# Minibinder design against a bacterial Uma2 family endonuclease

The target is a bacterial Uma2 family endonuclease.

Target sequence: MIPALNLPPISVEHIDQRVRLHGIDWEGYESFLALRGEQSGTRVTYLDGELELMSPSINHEIFKKTLARLLEAYAEEKGIELNGYGSWTVKSAKDKLGVEADECYVVGLRDAEPTIPDIAIEVVWTSGGIDKLEVYRGLGVPEVWFWQKGALRFFLLREDGYLASARSRLLPDLDPALIARCMGESSQTQAVRALRAALRDAGIRN

Starting binder sequence: DDDDDLTEEDEEIIRFLMELFKFMFPPDQLDKLVDLLERQIKGSTHEENKILRKALRRLKKERKKERKKKK

The two are predicted to dock like this:
Amino acid sequence: MIPALNLPPISVEHIDQRVRLHGIDWEGYESFLALRGEQSGTRVTYLDGELELMSPSINHEIFKKTLARLLEAYAEEKGIELNGYGSWTVKSAKDKLGVEADECYVVGLRDAEPTIPDIAIEVVWTSGGIDKLEVYRGLGVPEVWFWQKGALRFFLLREDGYLASARSRLLPDLDPALIARCMGESSQTQAVRALRAALRDAGIRN
Amino acid sequence: DDDDDLTEEDEEIIRFLMELFKFMFPPDQLDKLVDLLERQIKGSTHEENKILRKALRRLKKERKKERKKKK
Repeated sequence: MIPALNLPPISVEHIDQRVRLHGIDWEGYESFLALRGEQSGTRVTYLDGELELMSPSINHEIFKKTLARLLEAYAEEKGIELNGYGSWTVKSAKDKLGVEADECYVVGLRDAEPTIPDIAIEVVWTSGGIDKLEVYRGLGVPEVWFWQKGALRFFLLREDGYLASARSRLLPDLDPALIARCMGESSQTQAVRALRAALRDAGIRN
Repeated sequence: DDDDDLTEEDEEIIRFLMELFKFMFPPDQLDKLVDLLERQIKGSTHEENKILRKALRRLKKERKKERKKKK
């Protein structure tokens, strides 16, 4: 006997599940968020009357968690102030758009509460969905990072949109190839250990 | 009649959407969600909202049965 219900959890499948609702105006989106409250199992994105709900797979969550742990360990080893805000709902009433990143960060200490993250991280396990870069451009997020097909890709905001870059401007010494190699370790703990070992072997002591 | 036009894929999507909403919203909020979404898509002729309308209709029926059981 299953204790609660005989229904599967939304995230047990090995692929992301997406539903797009059409004809939702801004007030509808805000009302949806208010009804949901702070529940955090599903990502919500809004653009141009489209409301997208994404239920991440367990693989999606594992990639997101491992990447977050690696980035946070990198920041610790390098003495970089880096603070994560999870799937923070970031939206603009002016531009009528909103998104909840898989993970996001603010770099450095801030005198006031941030209104947007400096880095938004998106795990792309399955294709489809609203063009997240269009939403992030409207919000003004400086960097959007994608983990896709075993690679970490950086997109940096310029005057007319995002441009792919080999390096993060905010974390210029971060080697995406090293991160990708560590993501291939047998466990999240081993990934973090491999990263710390690699950084220490490179002679980064001061 | 509309249900007779549904594919097996449509049925799977309807079930997924119903389970997602029930997961995201406790029963009292679920009723408010159904009302919200019905208002939002009321005038819509988008073919893409066919699945949502069916999911909302089924949720309303389930909720009505649940209220009767609790009386």

All structures and outcomes here are computed predictions, not measurements, and may not reflect real binding.

## 1. M18L

M18L likely makes the binder neither tighter nor looser than the starting design. In the binder's first helix, neither methionine nor leucine at this position keeps in touch with the target. Nearby contacts rearrange, with binder M24 replacing F21 against target L53, but the substitution is not kept.

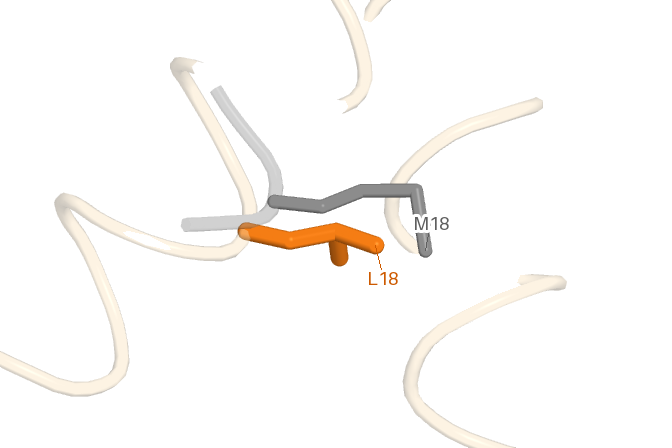
M18L, with no target residue close enough to draw; close-ups show old side chains in gray, new ones in orange and target residues in blue. The close-ups each come from a single predicted structure, whose polar contacts are dashed; the description keeps to bonds found in a majority of the models.

## 2. M24W and E48K

Carrying M24W and E48K, the binder forms a predicted interaction about as strong as the starting design's. In the first helix, M24 lies against target F32, R36 and T42. The bulkier tryptophan keeps T42, reaches Q17, V19 and L53, and hydrogen-bonds to S55. In the third helix, K48 touches target H22 as the glutamate did.

The binder shifts and its F16 and L17 lose their contacts, which may cancel the gains. Neither substitution is kept.

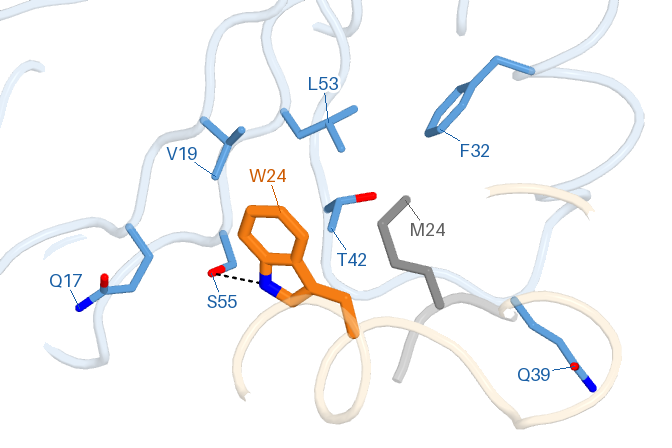
M24W with target Q17, V19, F32, Q39, T42, L53 and S55.

## 3. F25I

Judged against the starting design, F25I confers no appreciable change in predicted binding. Binder F25, in the loop after the first helix, rests against target F32, L35 and R36. Isoleucine loses F32 but holds the others, suggesting that a nonpolar side chain suffices without an aromatic ring. F25 stays.

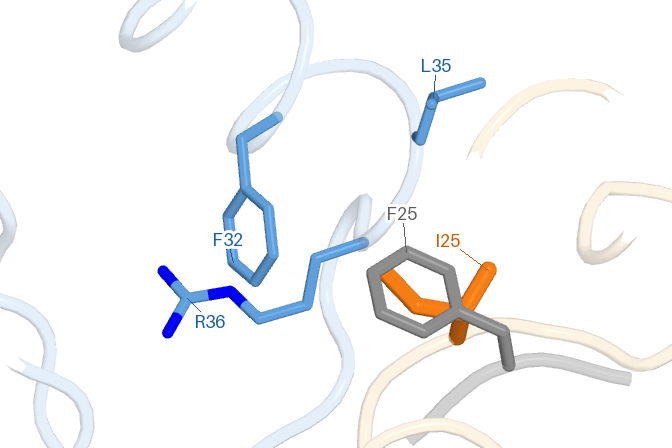
F25I with target F32, L35 and R36.

## 4. N49Q

My guess is that N49Q weakens binding relative to the starting design. In the binder's third helix, both amides lean on target H22 and hydrogen-bond to its backbone, so the contacts do not explain the loss. Glutamine's extra methylene may make the same bond harder to hold. N49 stays.

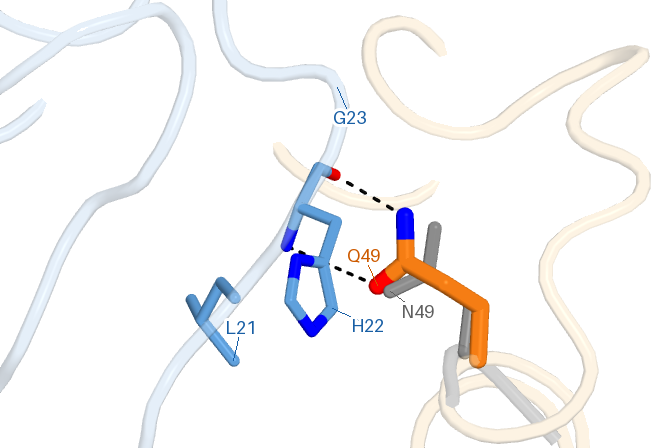
N49Q with target L21, H22 and G23.

## 5. I41V and N49H

Applied to the starting design, I41V with N49H is predicted to strongly disfavor binding. In the binder's second helix, I41 only grazes target H22 and I24, and the shorter valine loses touch. H49 preserves the contact and backbone hydrogen bond with target H22, while binder M24 loses target R36.

These changes seem modest for so large a drop. Position 49 may dislike anything larger than asparagine, but the two effects cannot be separated. Both substitutions are dropped.

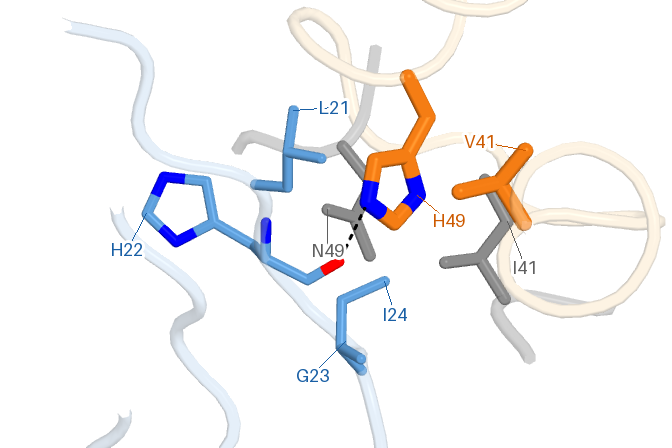
N49H and I41V with target L21, H22, G23 and I24.

## 6. F25Y

F25Y likely makes the binder much looser than the starting design. Tyrosine keeps target L35 and R36 but trades packing against F32 for a hydrogen bond to its backbone. Isoleucine gave up that packing harmlessly, so the added hydroxyl is the likelier problem: it lengthens the side chain and brings polarity into a largely nonpolar patch. F25 stays.

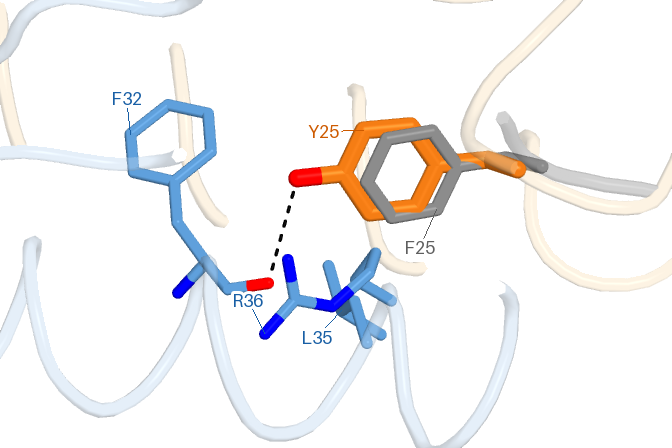
F25Y with target F32, L35 and R36.

## 7. Q29N

Carrying Q29N, the binder forms a stronger predicted interaction than the starting design. Early in the binder's second helix, Q29 only brushes target L35. Asparagine settles against L35 and hydrogen-bonds to its backbone, probably because the shorter side chain places its amide better. This becomes the best design so far.

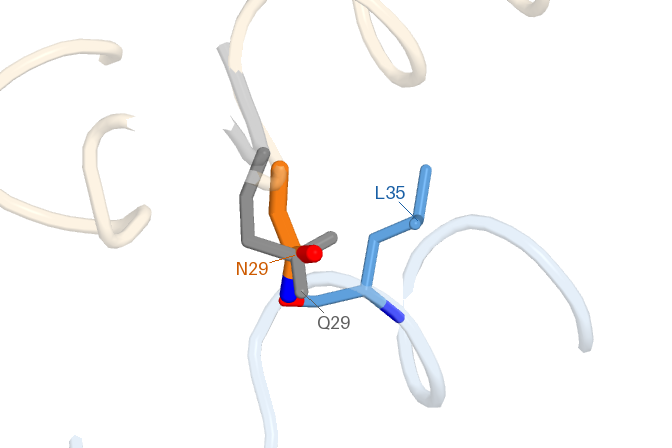
Q29N with target L35.

## 8. E19A

Judged against the best design so far, E19A leaves predicted binding about the same. Neither residue at this first-helix position engages the target, so the charge appears dispensable. The substitution is not kept.

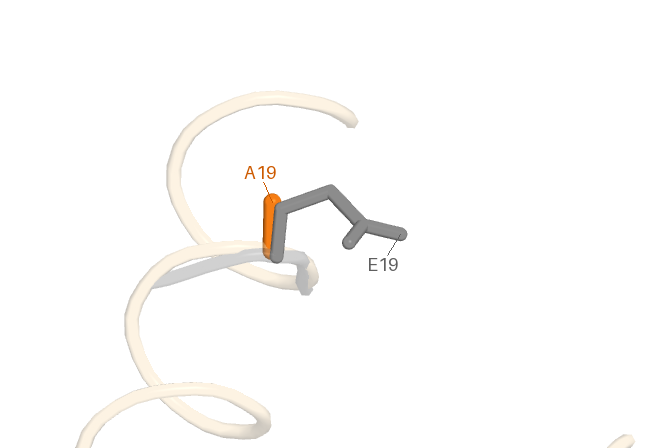
E19A, with no target residue near enough to show.

## 9. P27F

I expect P27F to weaken binding sharply relative to the best design so far. Neither residue holds a contact with the target, so the interface offers no explanation. Proline at the start of the binder's second helix may help shape the preceding loop in this design. P27 stays.

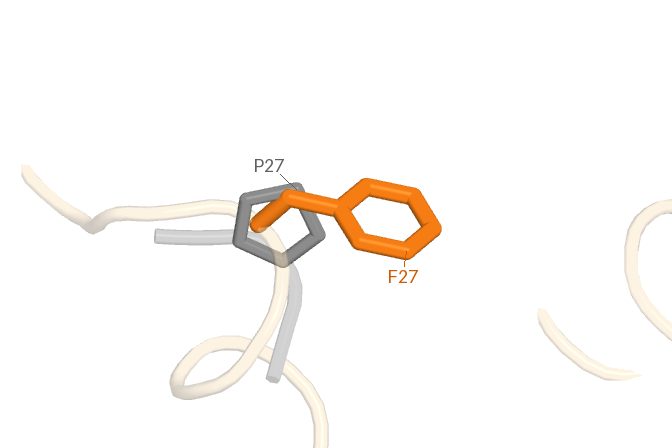
P27F, with no target residue within drawing range.

## 10. L17I and M18K

Applied to the best design so far, L17I with M18K strongly disfavors binding in the model. Beforehand, binder L17 touches target V19 and M18 is out of contact. Afterward, the binder cannot be placed reliably, so its contacts are unknown. A beta-branched residue or a new charge could disturb the first helix, but neither can be singled out. Both are dropped.

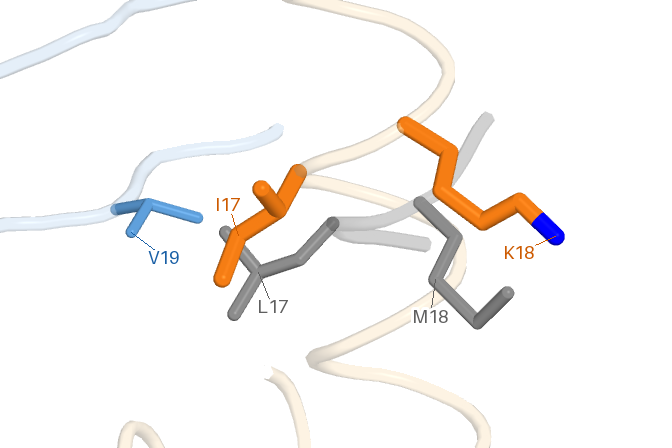
L17I and M18K, laid onto the earlier design's pose, with target V19.

## 11. F25Y and E48D

F25Y with E48D likely gives a much looser binder than the best design so far. Y25 keeps target L35 and R36 but loses F32. Binder E48, which now hydrogen-bonds to target H22, gives way to a shorter aspartate that hardly reaches it. Binder L20, M24 and L37 also lose contacts with target L53, F32 and L21, respectively, though L20 and L37 find other partners.

F25Y alone caused a large predicted drop earlier, so the cost of E48D is unclear. Neither is kept.

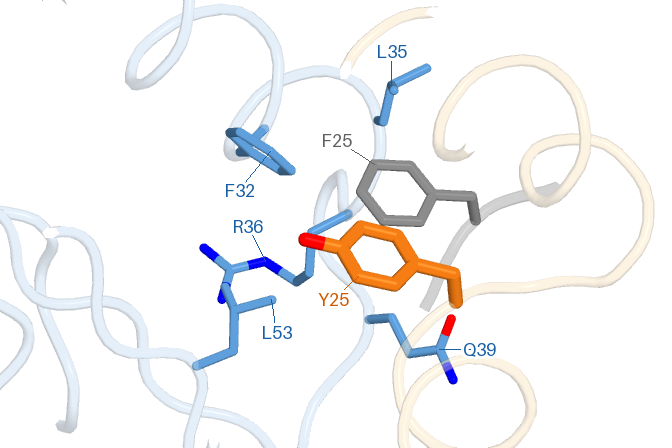
F25Y with target F32, L35, R36, Q39 and L53.

## 12. Q40V

Carrying Q40V, the binder forms a far weaker predicted interaction than the best design so far. From the binder's second helix, Q40 lies against target I24 and G28 and hydrogen-bonds to both the side chain and backbone of D25. Valine touches target I24 and F32 but has no polar group to make those bonds. Their loss probably drives the drop, and Q40 stays.

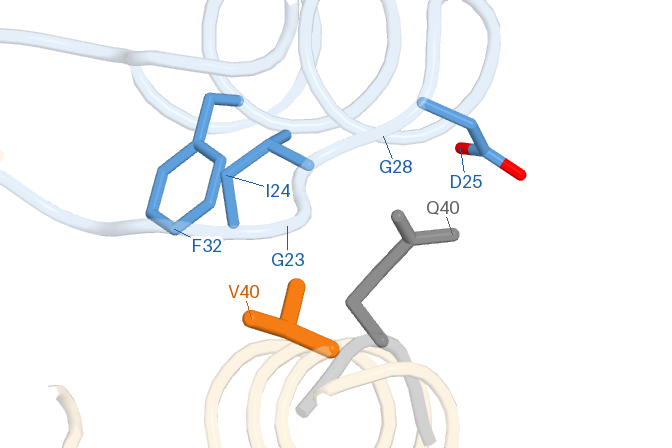
Q40V with target G23, I24, D25, G28 and F32.

## 13. L20Q and L36T

Judged against the best design so far, L20Q with L36T confers little change in predicted binding. Binder position 20 swaps nonpolar contact with target L53 for a hydrogen bond to T42. In the second helix, L36 covers target S31 and F32, whereas the smaller threonine only skims S31.

The new bond, along with binder F16 reaching target R18 and S55, may offset the lost packing. Neither substitution is kept.

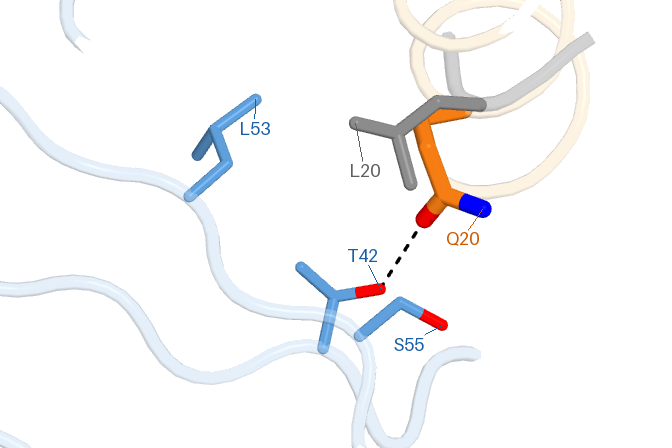
L20Q with target T42, L53 and S55.

## 14. R15Q

My guess is that R15Q leaves binding unchanged from the best design so far. Neither side chain at this first-helix position stays in contact with the target, so the positive charge seems to contribute little. R15 stays.

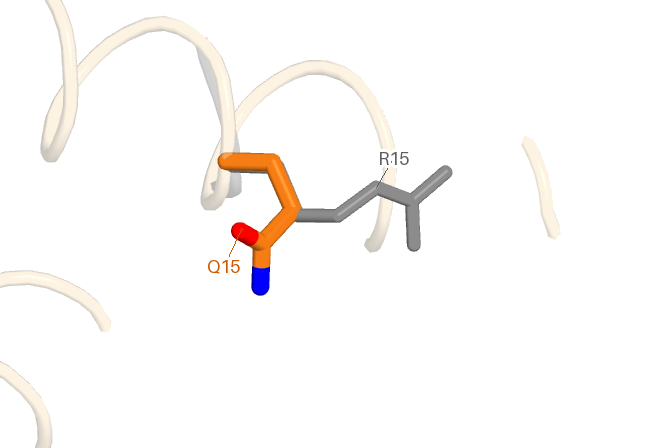
R15Q, with no target residue close enough to appear.

## 15. L37A and I41L

Applied to the best design so far, L37A with I41L is predicted to favor binding. These positions are a turn apart on the binder's second helix. L37 gives up target L21, leaving an alanine that just grazes F32. Position 41, previously skimming target H22 and I24, takes over L21.

The binder shifts: its L20 moves from target L53 to Q17 and V19, and F23 meets S55, while L17 loses V19 and M24 loses F32. Alanine may make room for this arrangement, but neither substitution is tested alone. Both are kept in the new best design so far.

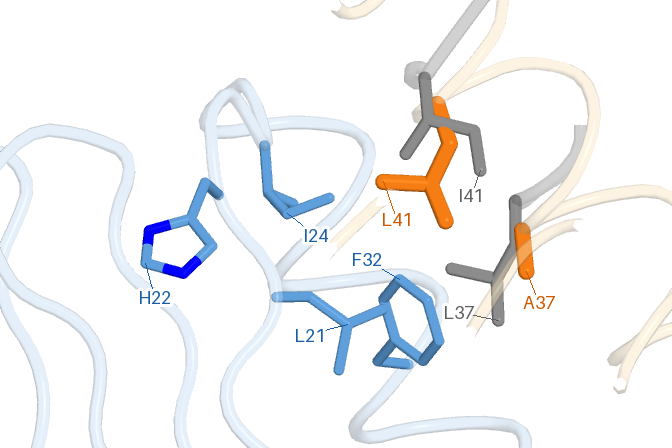
I41L and L37A with target L21, H22, I24 and F32.

## 16. F23D

F23D likely makes the binder neither tighter nor looser than the best design so far. In the first helix, F23 touches target S55 and aspartate does not. A ring against a small polar serine probably contributes little. The substitution is not kept.

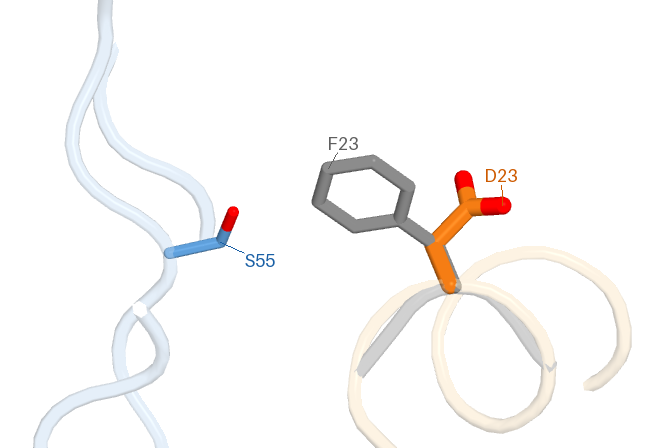
F23D with target S55.

## 17. P27F

Carrying P27F, the binder forms a predicted interaction that roughly matches that of the best design so far. Position 27 again stays clear of the target. The contacts do not explain the contrast with design 9, but the proline's importance seems to depend on the background, which now includes L37A and I41L. P27 stays.

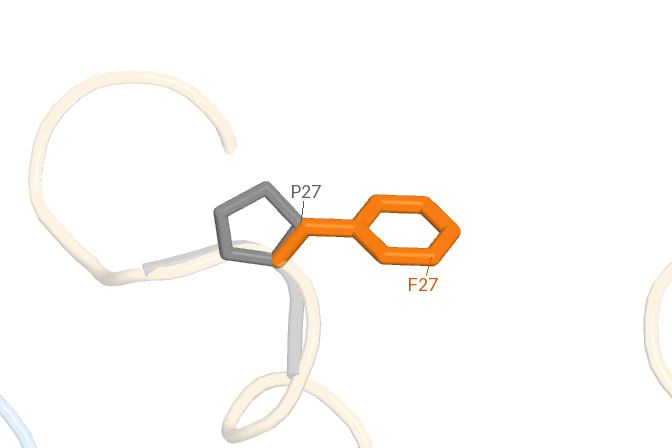
P27F, with no target residue near enough to draw.

## What the predictions favor

The best design overall is design 15, carrying Q29N, L37A and I41L. It has a confidently modelled interface and better predicted binding than the start.

Final binder sequence: DDDDDLTEEDEEIIRFLMELFKFMFPPDNLDKLVDLAERQLKGSTHEENKILRKALRRLKKERKKERKKKK

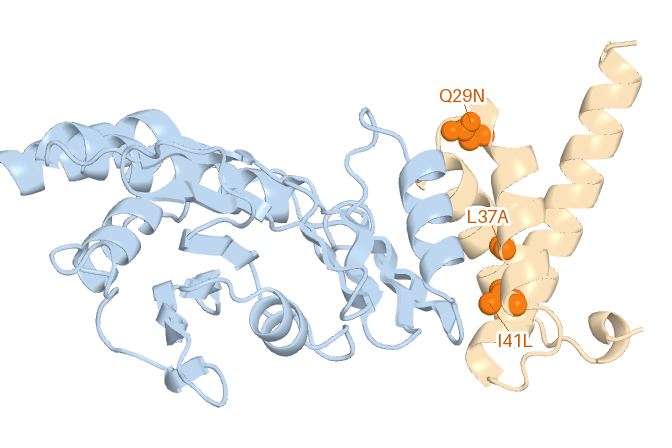
The final complex, with the target in pale blue, the binder in pale orange and side chains that differ from the start as orange spheres.

The predictions favor a nonpolar core. Binder F25, L33 and L36 cover the target helix around F32 and L35. Binder L20, M24, L41 and L52 cover the strands bearing target V19, L21 and L53, with M24 also making backbone hydrogen bonds to target S40 and T42. Position 25 suits phenylalanine or isoleucine, and leucine at 41 is favored together with alanine at 37.

Around this core, the predictions favor amides of the right length: binder N29 for the backbone of target L35, Q40 for target D25, and N49 for the backbone of target H22. Binder E48 also bonds to H22, but seems less essential, since lysine is tolerated alongside M24W. Binder positions 15, 19 and 23 appear permissive.

The predictions argue against tyrosine at binder position 25, valine at 40, glutamine at 49, and the pairs I41V with N49H and L17I with M18K. Replacing P27 brings no predicted gain and can be costly, depending on the background.